User: The target is a ferredoxin-type protein from Campylobacter, possibly one domain of it.

Target sequence: MPDLSKRALFGKILGANEKPQDIMPPYFGGKFDCLECDLLCIKACHRDVLIYEEGRVKFDTSKLGCDFCKECANVCPNGVLSLENPAIINAKTFINVNSCLAWNDVICYNCYDVCKFKAIEYFGVFRPVINQKCVNCGECLSSCFKSAILMSVKKD

Starting minibinder: GLHRGSPRMKAMERRIEEILYNNYGPLAEEVSDKQMEYILYMLARDYPDASDEEILEAIEDYLN

In silico complex, binder last:
């Protein structure tokens, strides 16, 4: 729970009350054009990680993660999602050590077992850490019944 | 090795403590021992030559 006073100080003059960007699916181009859309990307996503909210496509990994299959980008008629854009999710994924069973001395490998990118490294039996192989797909979030795995938006 | 007690990891821990104190003062003490251990392991392979600013950004991303 770090203090955010440094951010408040810098933002006072320049309108830093602007909210952080949402976490977006891969292939997102930076602009929305989803009003009156037939929701083809949501219909095409077999992982059900796309939802429509407030006139915009959004990324929802509460149940499954993205498998980078490209179908959403293939079907988007308006270029909101496009194969011209990188297969990169604007997120960072971490483990909350206060709630993680392994960090609290209970043997647990749930997140390790589901990660298709082998991004979870154990420093000893009780110390899982998410490393640079992570692509922020979200697959491990629902595997943790303590909800100890968190995703936050990453700004460049 | 990469165990917390090794000379390399102890040096990195001192560096992280200095970075946190220089930017947050006494609030740096609110980082728990387990959080510090996670930060150390998170940085052990990813930022061997990272600047203080890059290290701080990574820590802030973790701590929110």
């Amino acid at each position: 729970m770090p203090d955010l006073s440094k951010r408040a100080l810098f933002g006072k003059i320049l309108g830093a009350n602007e909210k952080p960007q949402d976490i977006m699916p891969p292939y997102f181009g930076g602009k929305f054009d989803c009003l009156e859309c037939d929701l083809l990307c949501i219909k095409a996503c077999h992982r059900d990680v796309l939802i429509y909210e407030e006139g915009r496509v959004k990324f929802d990994t509460s149940k499954l993660g993205c498998d980078f299959c490209k179908e959403c980008a293939n079907v988007c008629p308006n270029g909101v999602l496009s194969l011209e854009n990188p297969a990169i999710i604007n997120a960072k994924t971490f483990i909350n050590v206060n709630s993680c069973l392994a960090w609290n001395d209970v043997i647990c490998y749930n997140c390790y077992d589901v990660c298709k990118f082998k991004a979870i490294e154990y420093f000893g039996v009780f110390r899982p850490v998410i490393n640079q192989k992570c692509v922020n797909c979200g697959e491990c979030l629902s595997s943790c019944f303590k909800s100890a795995i968190l995703m936050s938006v990453k700004k460049d | 090795g990469l165990h917390r007690g090794s000379p390399r990891m102890k040096a990195m821990e001192r560096r992280i403590e200095e970075i946190l104190y220089n930017n947050y003062g006494p609030l740096a003490e609110e980082v728990s021992d387990k959080q510090m251990e996670y930060i150390l392991y998170m940085l052990a392979r990813d930022y061997p030559d990272a600047s203080d600013e890059e290290i701080l950004e990574a820590i802030e991303d973790y701590l929110n």

Reply: Every structure and binding outcome discussed here is a computational prediction, not a measurement.

User: Round 1 is Q35D+E57D. Binder Q35, in helix 3, grazes target V97, while E57, in helix 4, has no lasting contact. Should this be considered a gain-of-binding variant?

Reply: Yes, it is predicted to gain binding, and becomes the parent sequence. The shorter aspartates make no new contacts. Binder Y38 picks up target F94, while binder Y62 loses a hydrogen bond to the target's I95 backbone, so any benefit seems indirect.

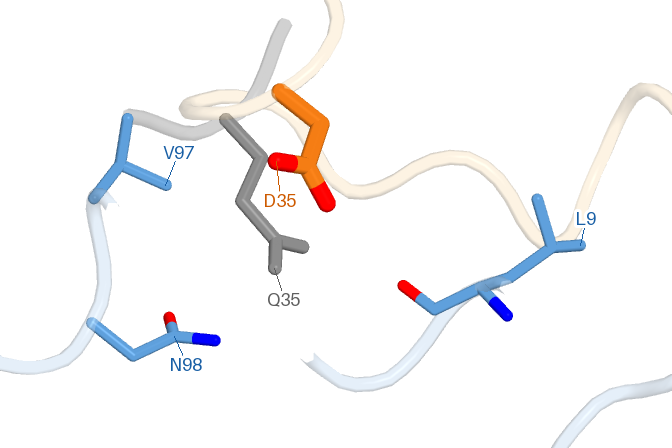
Q35D near target L9, V97 and N98, with the old side chain gray, the new one orange and target residues blue. Here and below, any dashes link polar atoms that lie close in one sampled model; the description keeps to bonds found in a majority of the models.

User: Round 2 is Y24F+V31A, in helix 1 and a loop. Neither original residue holds on to the target. Up, down or flat?

Reply: Sharply down in the prediction, with no reliable placement of the binder. Contacts don't explain this. Removing a hydroxyl and shrinking a valine might disturb the binder's own fold.

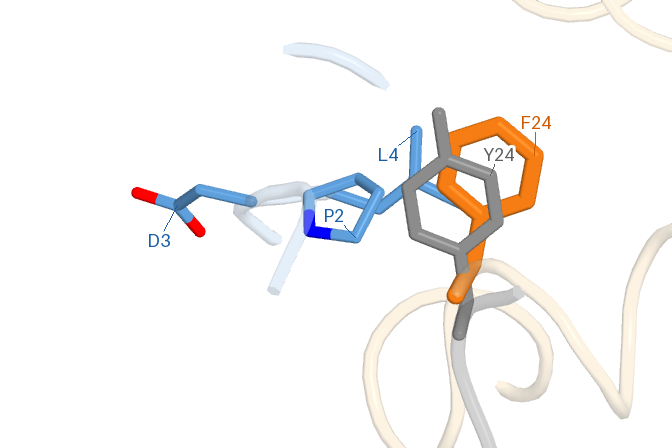
Y24F, laid onto the earlier design's pose, near target P2, D3 and L4.

User: Round 3 is L2P+Y24K. Binder L2, in a loop, rests on target F123, and Y24 has no stable partner. Does this impair binding?

Reply: Yes, predicted binding is severely impaired, and again no trustworthy complex emerges. Proline may suit F123 less than leucine does, but both this variant and the previous one replace Y24, hinting that the tyrosine matters.

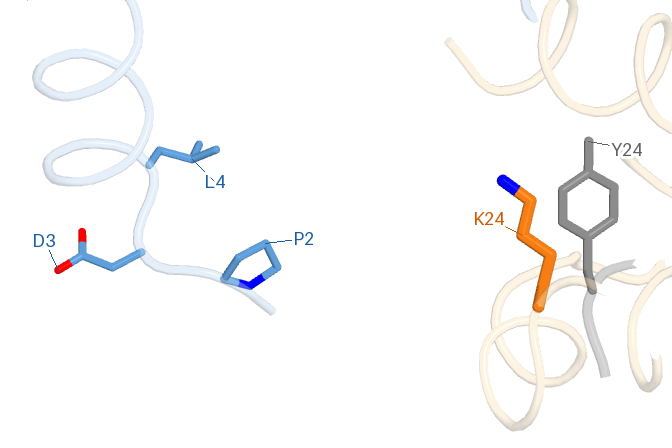
Y24K near target P2, D3 and L4.

User: Round 4 is D35S+L63F. Binder D35 brushes target V97, and L63, in helix 4, leans on target L9. Does this make a better binder?

Reply: No, a worse one, as modelled. S35 still brushes V97, F63 reaches target L9 and I13, and binder N64 engages target K12. However, binder Y38 leaves target F94 and binder Y47 leaves target Q132. Those losses may outweigh the additions.

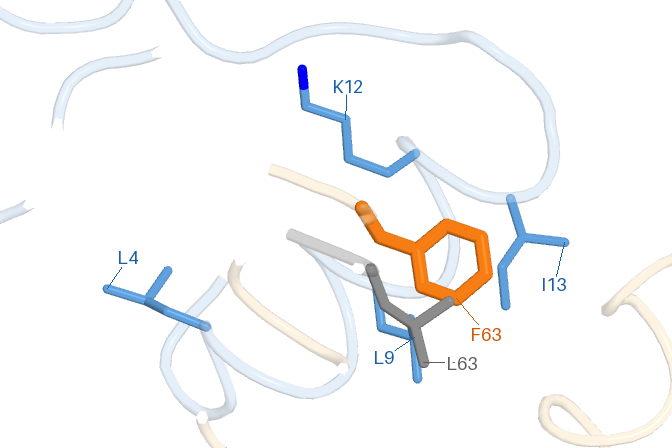
L63F near target L4, L9, K12 and I13.

User: Round 5 is D61Y+Y62F, in helix 4. Both binder residues touch target F94. D61 forms a salt bridge with target K154, and their backbones hydrogen-bond to target K92 and K12, respectively. Is this a gain-of-binding variant?

Reply: No, it is predicted to lose heavily. Both new rings touch F94, and Y61 also lies against K92 and K154 and bonds to the target's K155 backbone. But the binder shifts, the salt bridge and original hydrogen bonds go, and binder Y38 leaves F94. Ring contact probably substitutes poorly for those polar links.

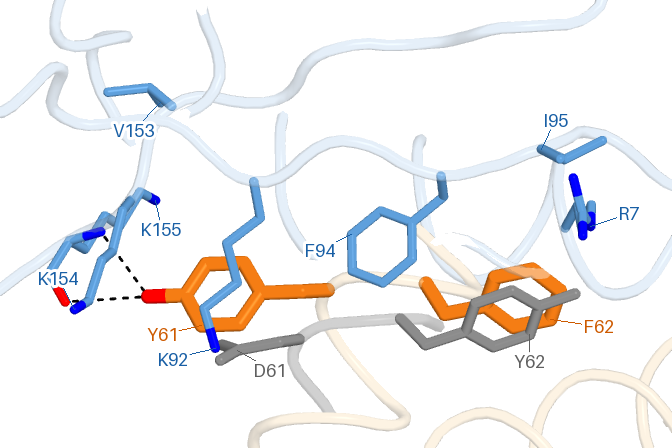
D61Y+Y62F near target K92, F94, K154 and K155.

User: Round 6 is L2F+E37I. Binder L2 touches target F123. E37, in helix 3, lies against target W103 and forms a salt bridge with target R127. Which way does binding go?

Reply: Far down, by prediction. F2 keeps F123, and I37 touches W103 and F123 but cannot pair with R127. The binder shifts toward target L9, F10 and I13, while its D46 loses target N131 and Q132. The missing charge pair is a plausible cause.

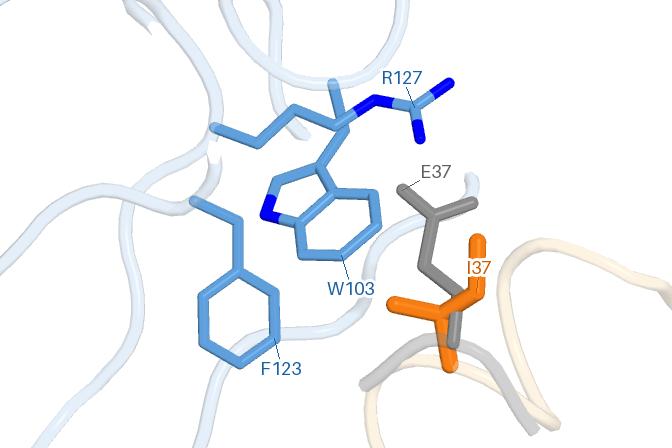
E37I near target W103, F123 and R127.

User: Round 7 is Y41F+Y62Q. Binder Y41, in helix 3, sits against target W103, F123 and V129. Y62 touches target F94 and bonds through its backbone to target K12. Is binding impaired?

Reply: Yes, the computed loss is large. F41 exchanges W103 for target R127, and Q62 bonds to the target's I95 backbone but leaves F94. Binder Y38 and M42 leave F94 too, suggesting that the hydrophobic cluster around it comes apart.

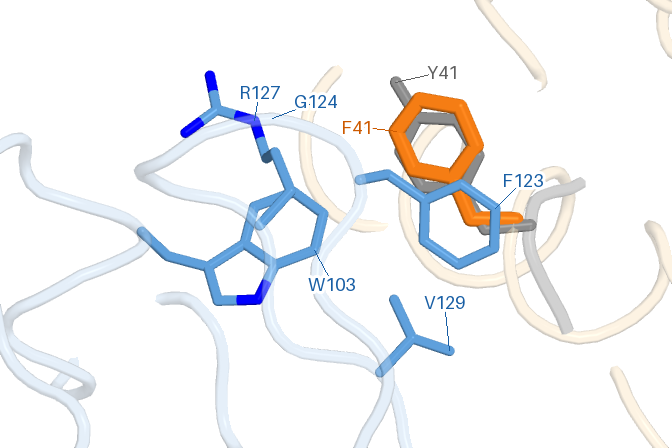
Y41F near target W103, F123, R127 and V129.

User: Round 8 is M42R+R45L, in helix 3. Binder M42 touches target F94, and R45 forms a salt bridge with target E121. Is this a better binder?

Reply: No, it is predicted to be worse. The binder shifts, L45 meets E121 and target F123, and R42 only skims target V129 and I130. A charged arginine probably suits the surface around F94 less than methionine does, though both mutations may contribute.

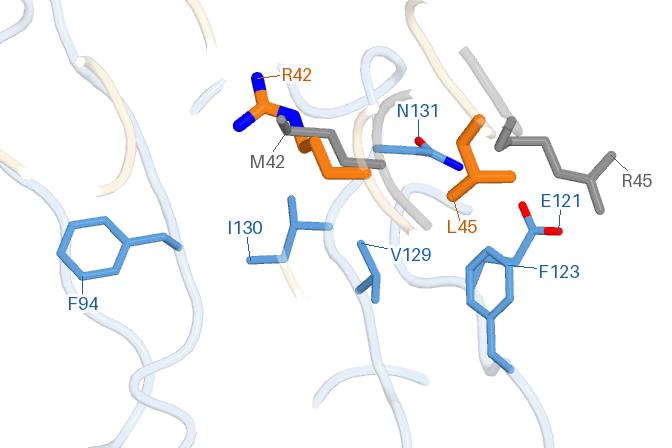
M42R+R45L near target F94, E121, F123 and V129.

User: Round 9 is R45M+L63F. Binder R45 pairs with target E121, and L63 touches target L9. Does this count as a gain of binding?

Reply: Yes, a predicted gain, and it becomes the parent sequence. In a shifted pose, M45 spreads over target E121, F123, V129 and N131, while F63 has no persistent contact. Flexible, nonpolar methionine may fit this patch well enough to offset the lost salt bridge. L63F appeared in a losing pair too, so its own effect is uncertain.

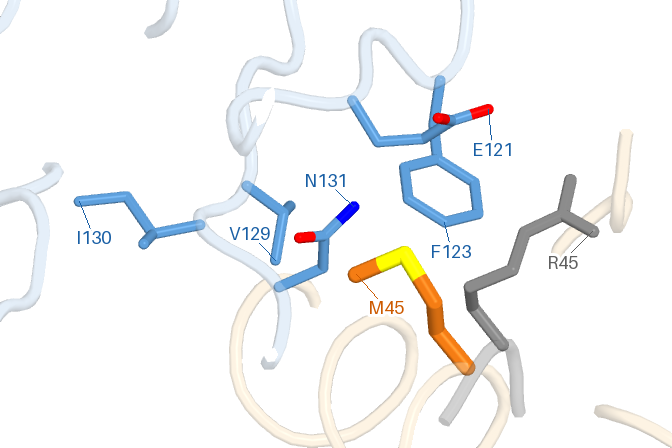
R45M near target E121, F123, V129 and N131.

User: Round 10 is E37F+Y47D. Binder E37 touches target W103 and pairs with target R127, while Y47, in a loop, grazes target K92. Up, down or flat?

Reply: Steeply down, as modelled. F37 touches W103, R127 and target F123, but the salt bridge is gone and D47 holds nothing. The binder shifts, and its L2 loses F123. As with E37I, nonpolar contact seems unable to replace the charge.

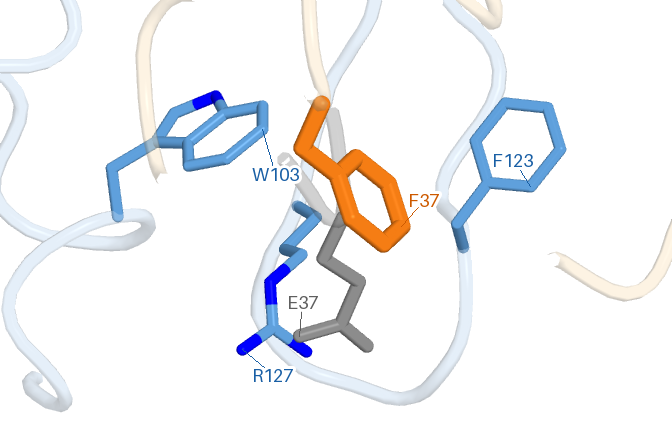
E37F near target W103, F123 and R127.

User: Round 11 is L27E+E60D, in helices 2 and 4. Neither original residue has a consistent target partner. Does this impair binding?

Reply: No, it improves predicted binding and becomes the parent sequence. E27 rests against target F10, and D60 forms a salt bridge with target R7. Binder D61 also gains a salt bridge and a backbone hydrogen bond with target K92. The shorter acid at 60 may position its charge better for this basic region.

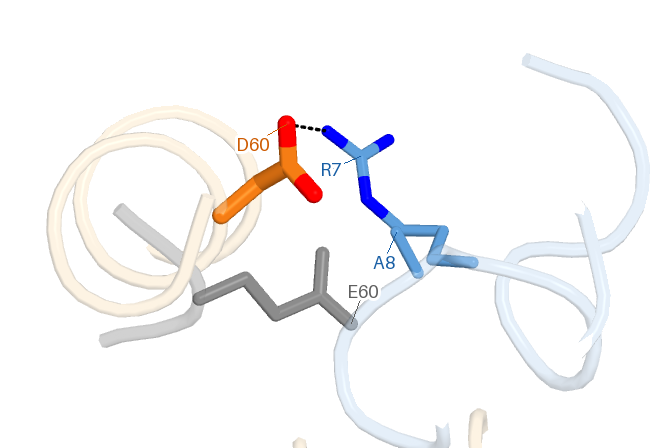
E60D near target R7 and A8.

User: Round 12 is Y38I+N64Q. Binder Y38, in helix 3, nestles among target F94, I95, V97, W103 and V129, hydrogen-bonding to the target's I95 and I130 backbones. The backbone of terminal N64 bonds to target K92. Does the binder get better?

Reply: No, it is predicted to be much worse, with no dependable bound arrangement. Isoleucine has neither tyrosine's broad ring nor its hydroxyl, so losing Y38 is the likelier cause, although it is not isolated.

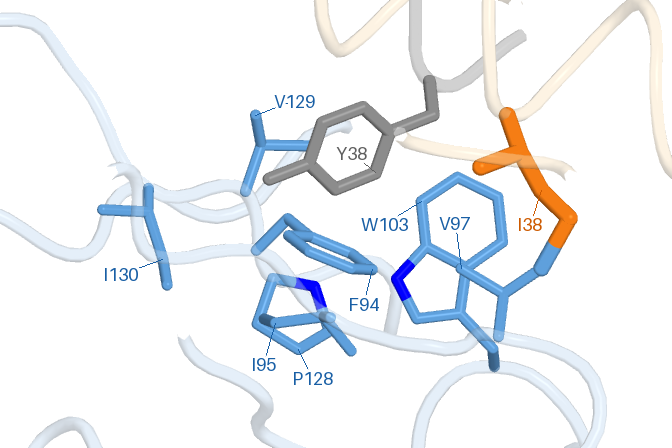
Y38I near target F94, I95, V97, W103, V129 and I130.

User: Round 13 is Y24S+Y62N. Binder Y24 now lies against target R7, L9 and F10, and Y62 against target F94. Is this a gain-of-binding variant?

Reply: No, the predicted loss is large. The binder shifts, S24 holds nothing, and N62 merely grazes F94 and target K92. Binder Y38 and M42 also lose F94. Small polar side chains probably leave both hydrophobic patches poorly covered.

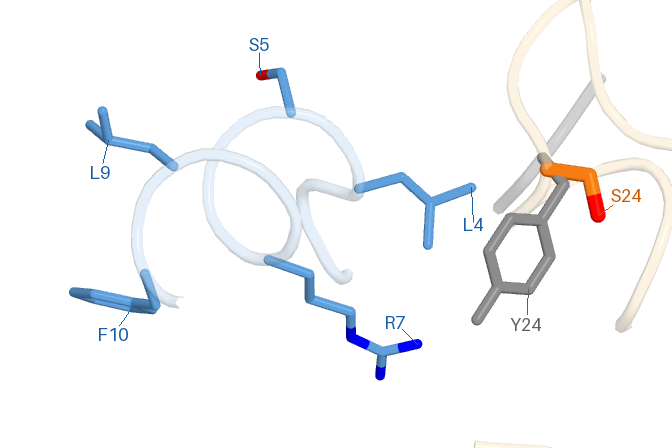
Y24S near target R7, L9 and F10.

User: Round 14 is N23L+F63Y. Binder N23, in helix 1, has no regular contact, and F63 now touches target L9. Which way does binding move?

Reply: Down, in the prediction. Neither new residue keeps a target contact. The added hydroxyl may suit L9's nonpolar surroundings poorly, but an effect of L23 on the binder's fold is also possible.

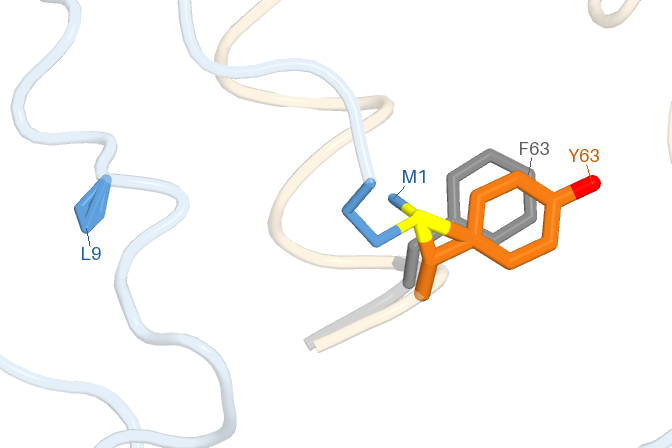
F63Y near target M1 and L9.

User: Round 15 is Y41V+D60E. Binder Y41 touches target F123, R127 and V129, and D60 pairs with target R7. Is binding impaired?

Reply: Yes, severely, as computed. V41 keeps F123 and V129 but misses R127, and E60 loses the salt bridge. In the shifted complex, binder D46 approaches the like charge of target E121, and binder Y38 loses target F94. A smaller residue at 41 and a longer acid at 60 may each spoil the fit.

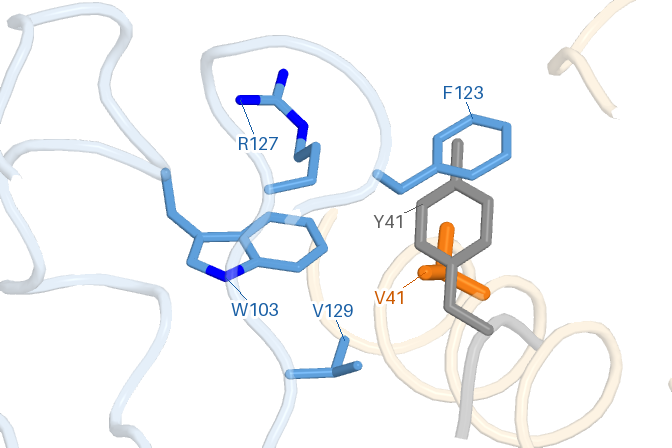
Y41V near target W103, F123, R127 and V129.

User: Round 16 is E37Y+D61Q. Binder E37 touches target W103 and pairs with target R127. D61 touches target F94, forms salt bridges with target K92 and K154, and bonds through its backbone to K92. Is this a better binder?

Reply: No, a far worse one is predicted. Y37 keeps only W103. Q61 still touches K92 and F94 and bonds to the target's V153 backbone, but the salt bridges at both positions vanish. Neutral residues probably serve these basic partners poorly, even though binder D46 now pairs with K92.

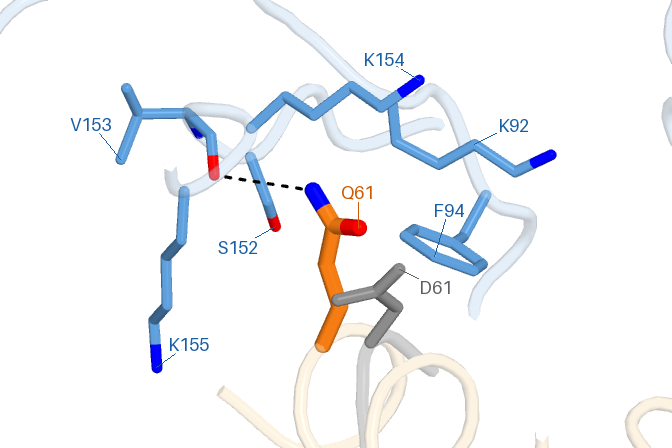
D61Q near target K92, F94, V153 and K154.

User: Round 17 is Y62V+N64Q. Binder Y62 touches target F94, and the N64 backbone bonds to target K92. Does it gain binding?

Reply: No, it is expected to lose binding. The binder shifts, and Q64 meets F94 as V62 lets go. Binder M42 moves from F94 to target V129, and binder Y38 loses its bond to the target's I95 backbone. Valine seems too small to support this cluster.

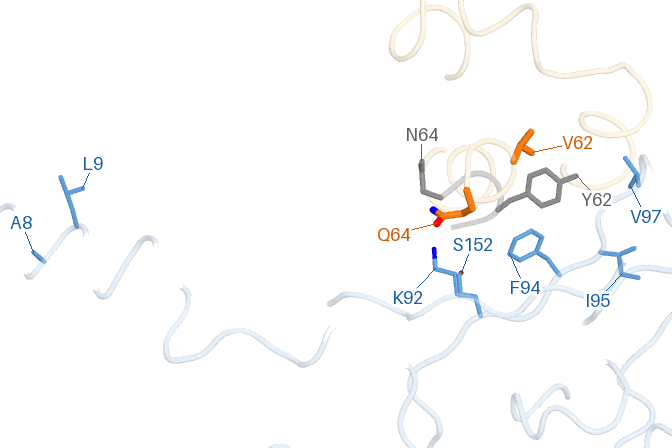
Y62V+N64Q near target K92, F94 and I95.

User: Round 18 is D46Q+D61Y. Binder D46, in helix 3, touches target N131 and Q132 and bonds to the Q132 backbone. D61 touches target F94 and pairs with target K92 and K154. Up, down or flat?

Reply: Down, as modelled. Q46 keeps its neighbours but bonds to the target's I130 backbone instead. Y61 also keeps its neighbours and adds hydrogen bonds with target S152 and K155, yet cannot form salt bridges. Again, the lysines appear to favor an acid.

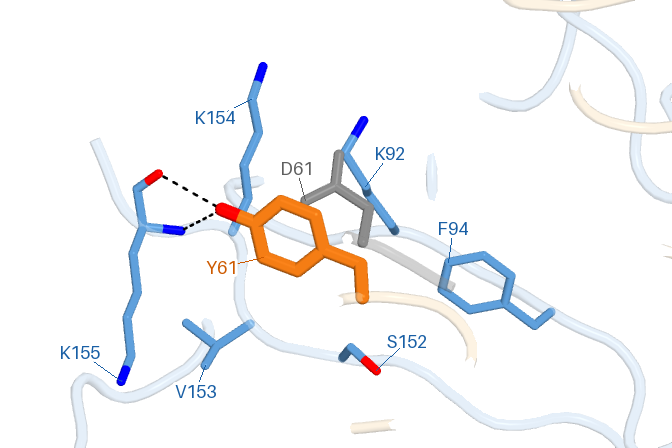
D61Y near target K92, F94, S152, K154 and K155.

User: Round 19 is Y24L+D46E. Binder Y24 touches target R7, L9 and F10, while D46 sits by target N131 and bonds to the target's Q132 backbone. Does this impair binding?

Reply: Yes, predicted binding is impaired. L24 touches F10 and target I13 but loses R7 and L9. E46 gives up its hydrogen bond and pairs with target K92, which loses its bonds to the binder's D61 and N64 backbones. The longer acid may draw that lysine away.

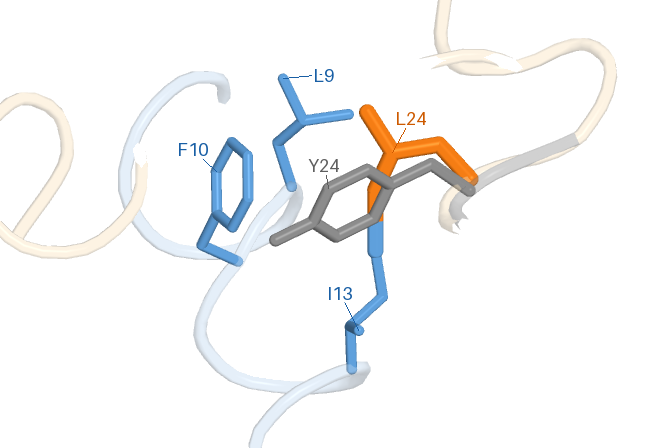
Y24L, with the old binder laid onto the new pose, near target L9, F10 and I13.

User: Which design is best overall?

Reply: The parent sequence from round 11, carrying L27E+Q35D+R45M+E57D+E60D+L63F. It is predicted to bind far better than the start, with a confidently modelled interface.

Final sequence: GLHRGSPRMKAMERRIEEILYNNYGPEAEEVSDKDMEYILYMLAMDYPDASDEEILDAIDDYFN

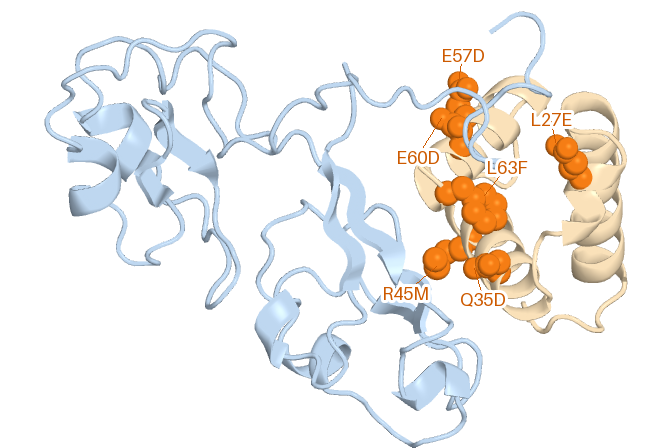
The whole final complex, with the target pale blue, the binder pale orange and side chains that differ from the start as orange spheres.

User: What does this target want from a binder?

Reply: Mutations always come in pairs here, so each preference is an inference. The predictions favor an aromatic and nonpolar core on helix 3. Binder Y38 sits among target F94, I95, V97, W103 and V129, with hydrogen bonds to the target backbone, while binder Y41 and M45 cover target F123 and V129. Binder M42 and Y62 surround target F94, and binder Y24 and F63 meet the patch around target L9.

Around that core, they favor acids of the right length: binder E37 for target R127, D60 for target R7, D61 for target K92 and K154, and D46 for the target's Q132 backbone.

They disfavor neutralizing those acids, lengthening D46 or D60, putting arginine at 42, or replacing the tyrosines at 24, 38, 41 and 62, even with phenylalanine where that is tried. Extra contacts seldom help the prediction when they come at the cost of these charge pairs or the cluster around target F94.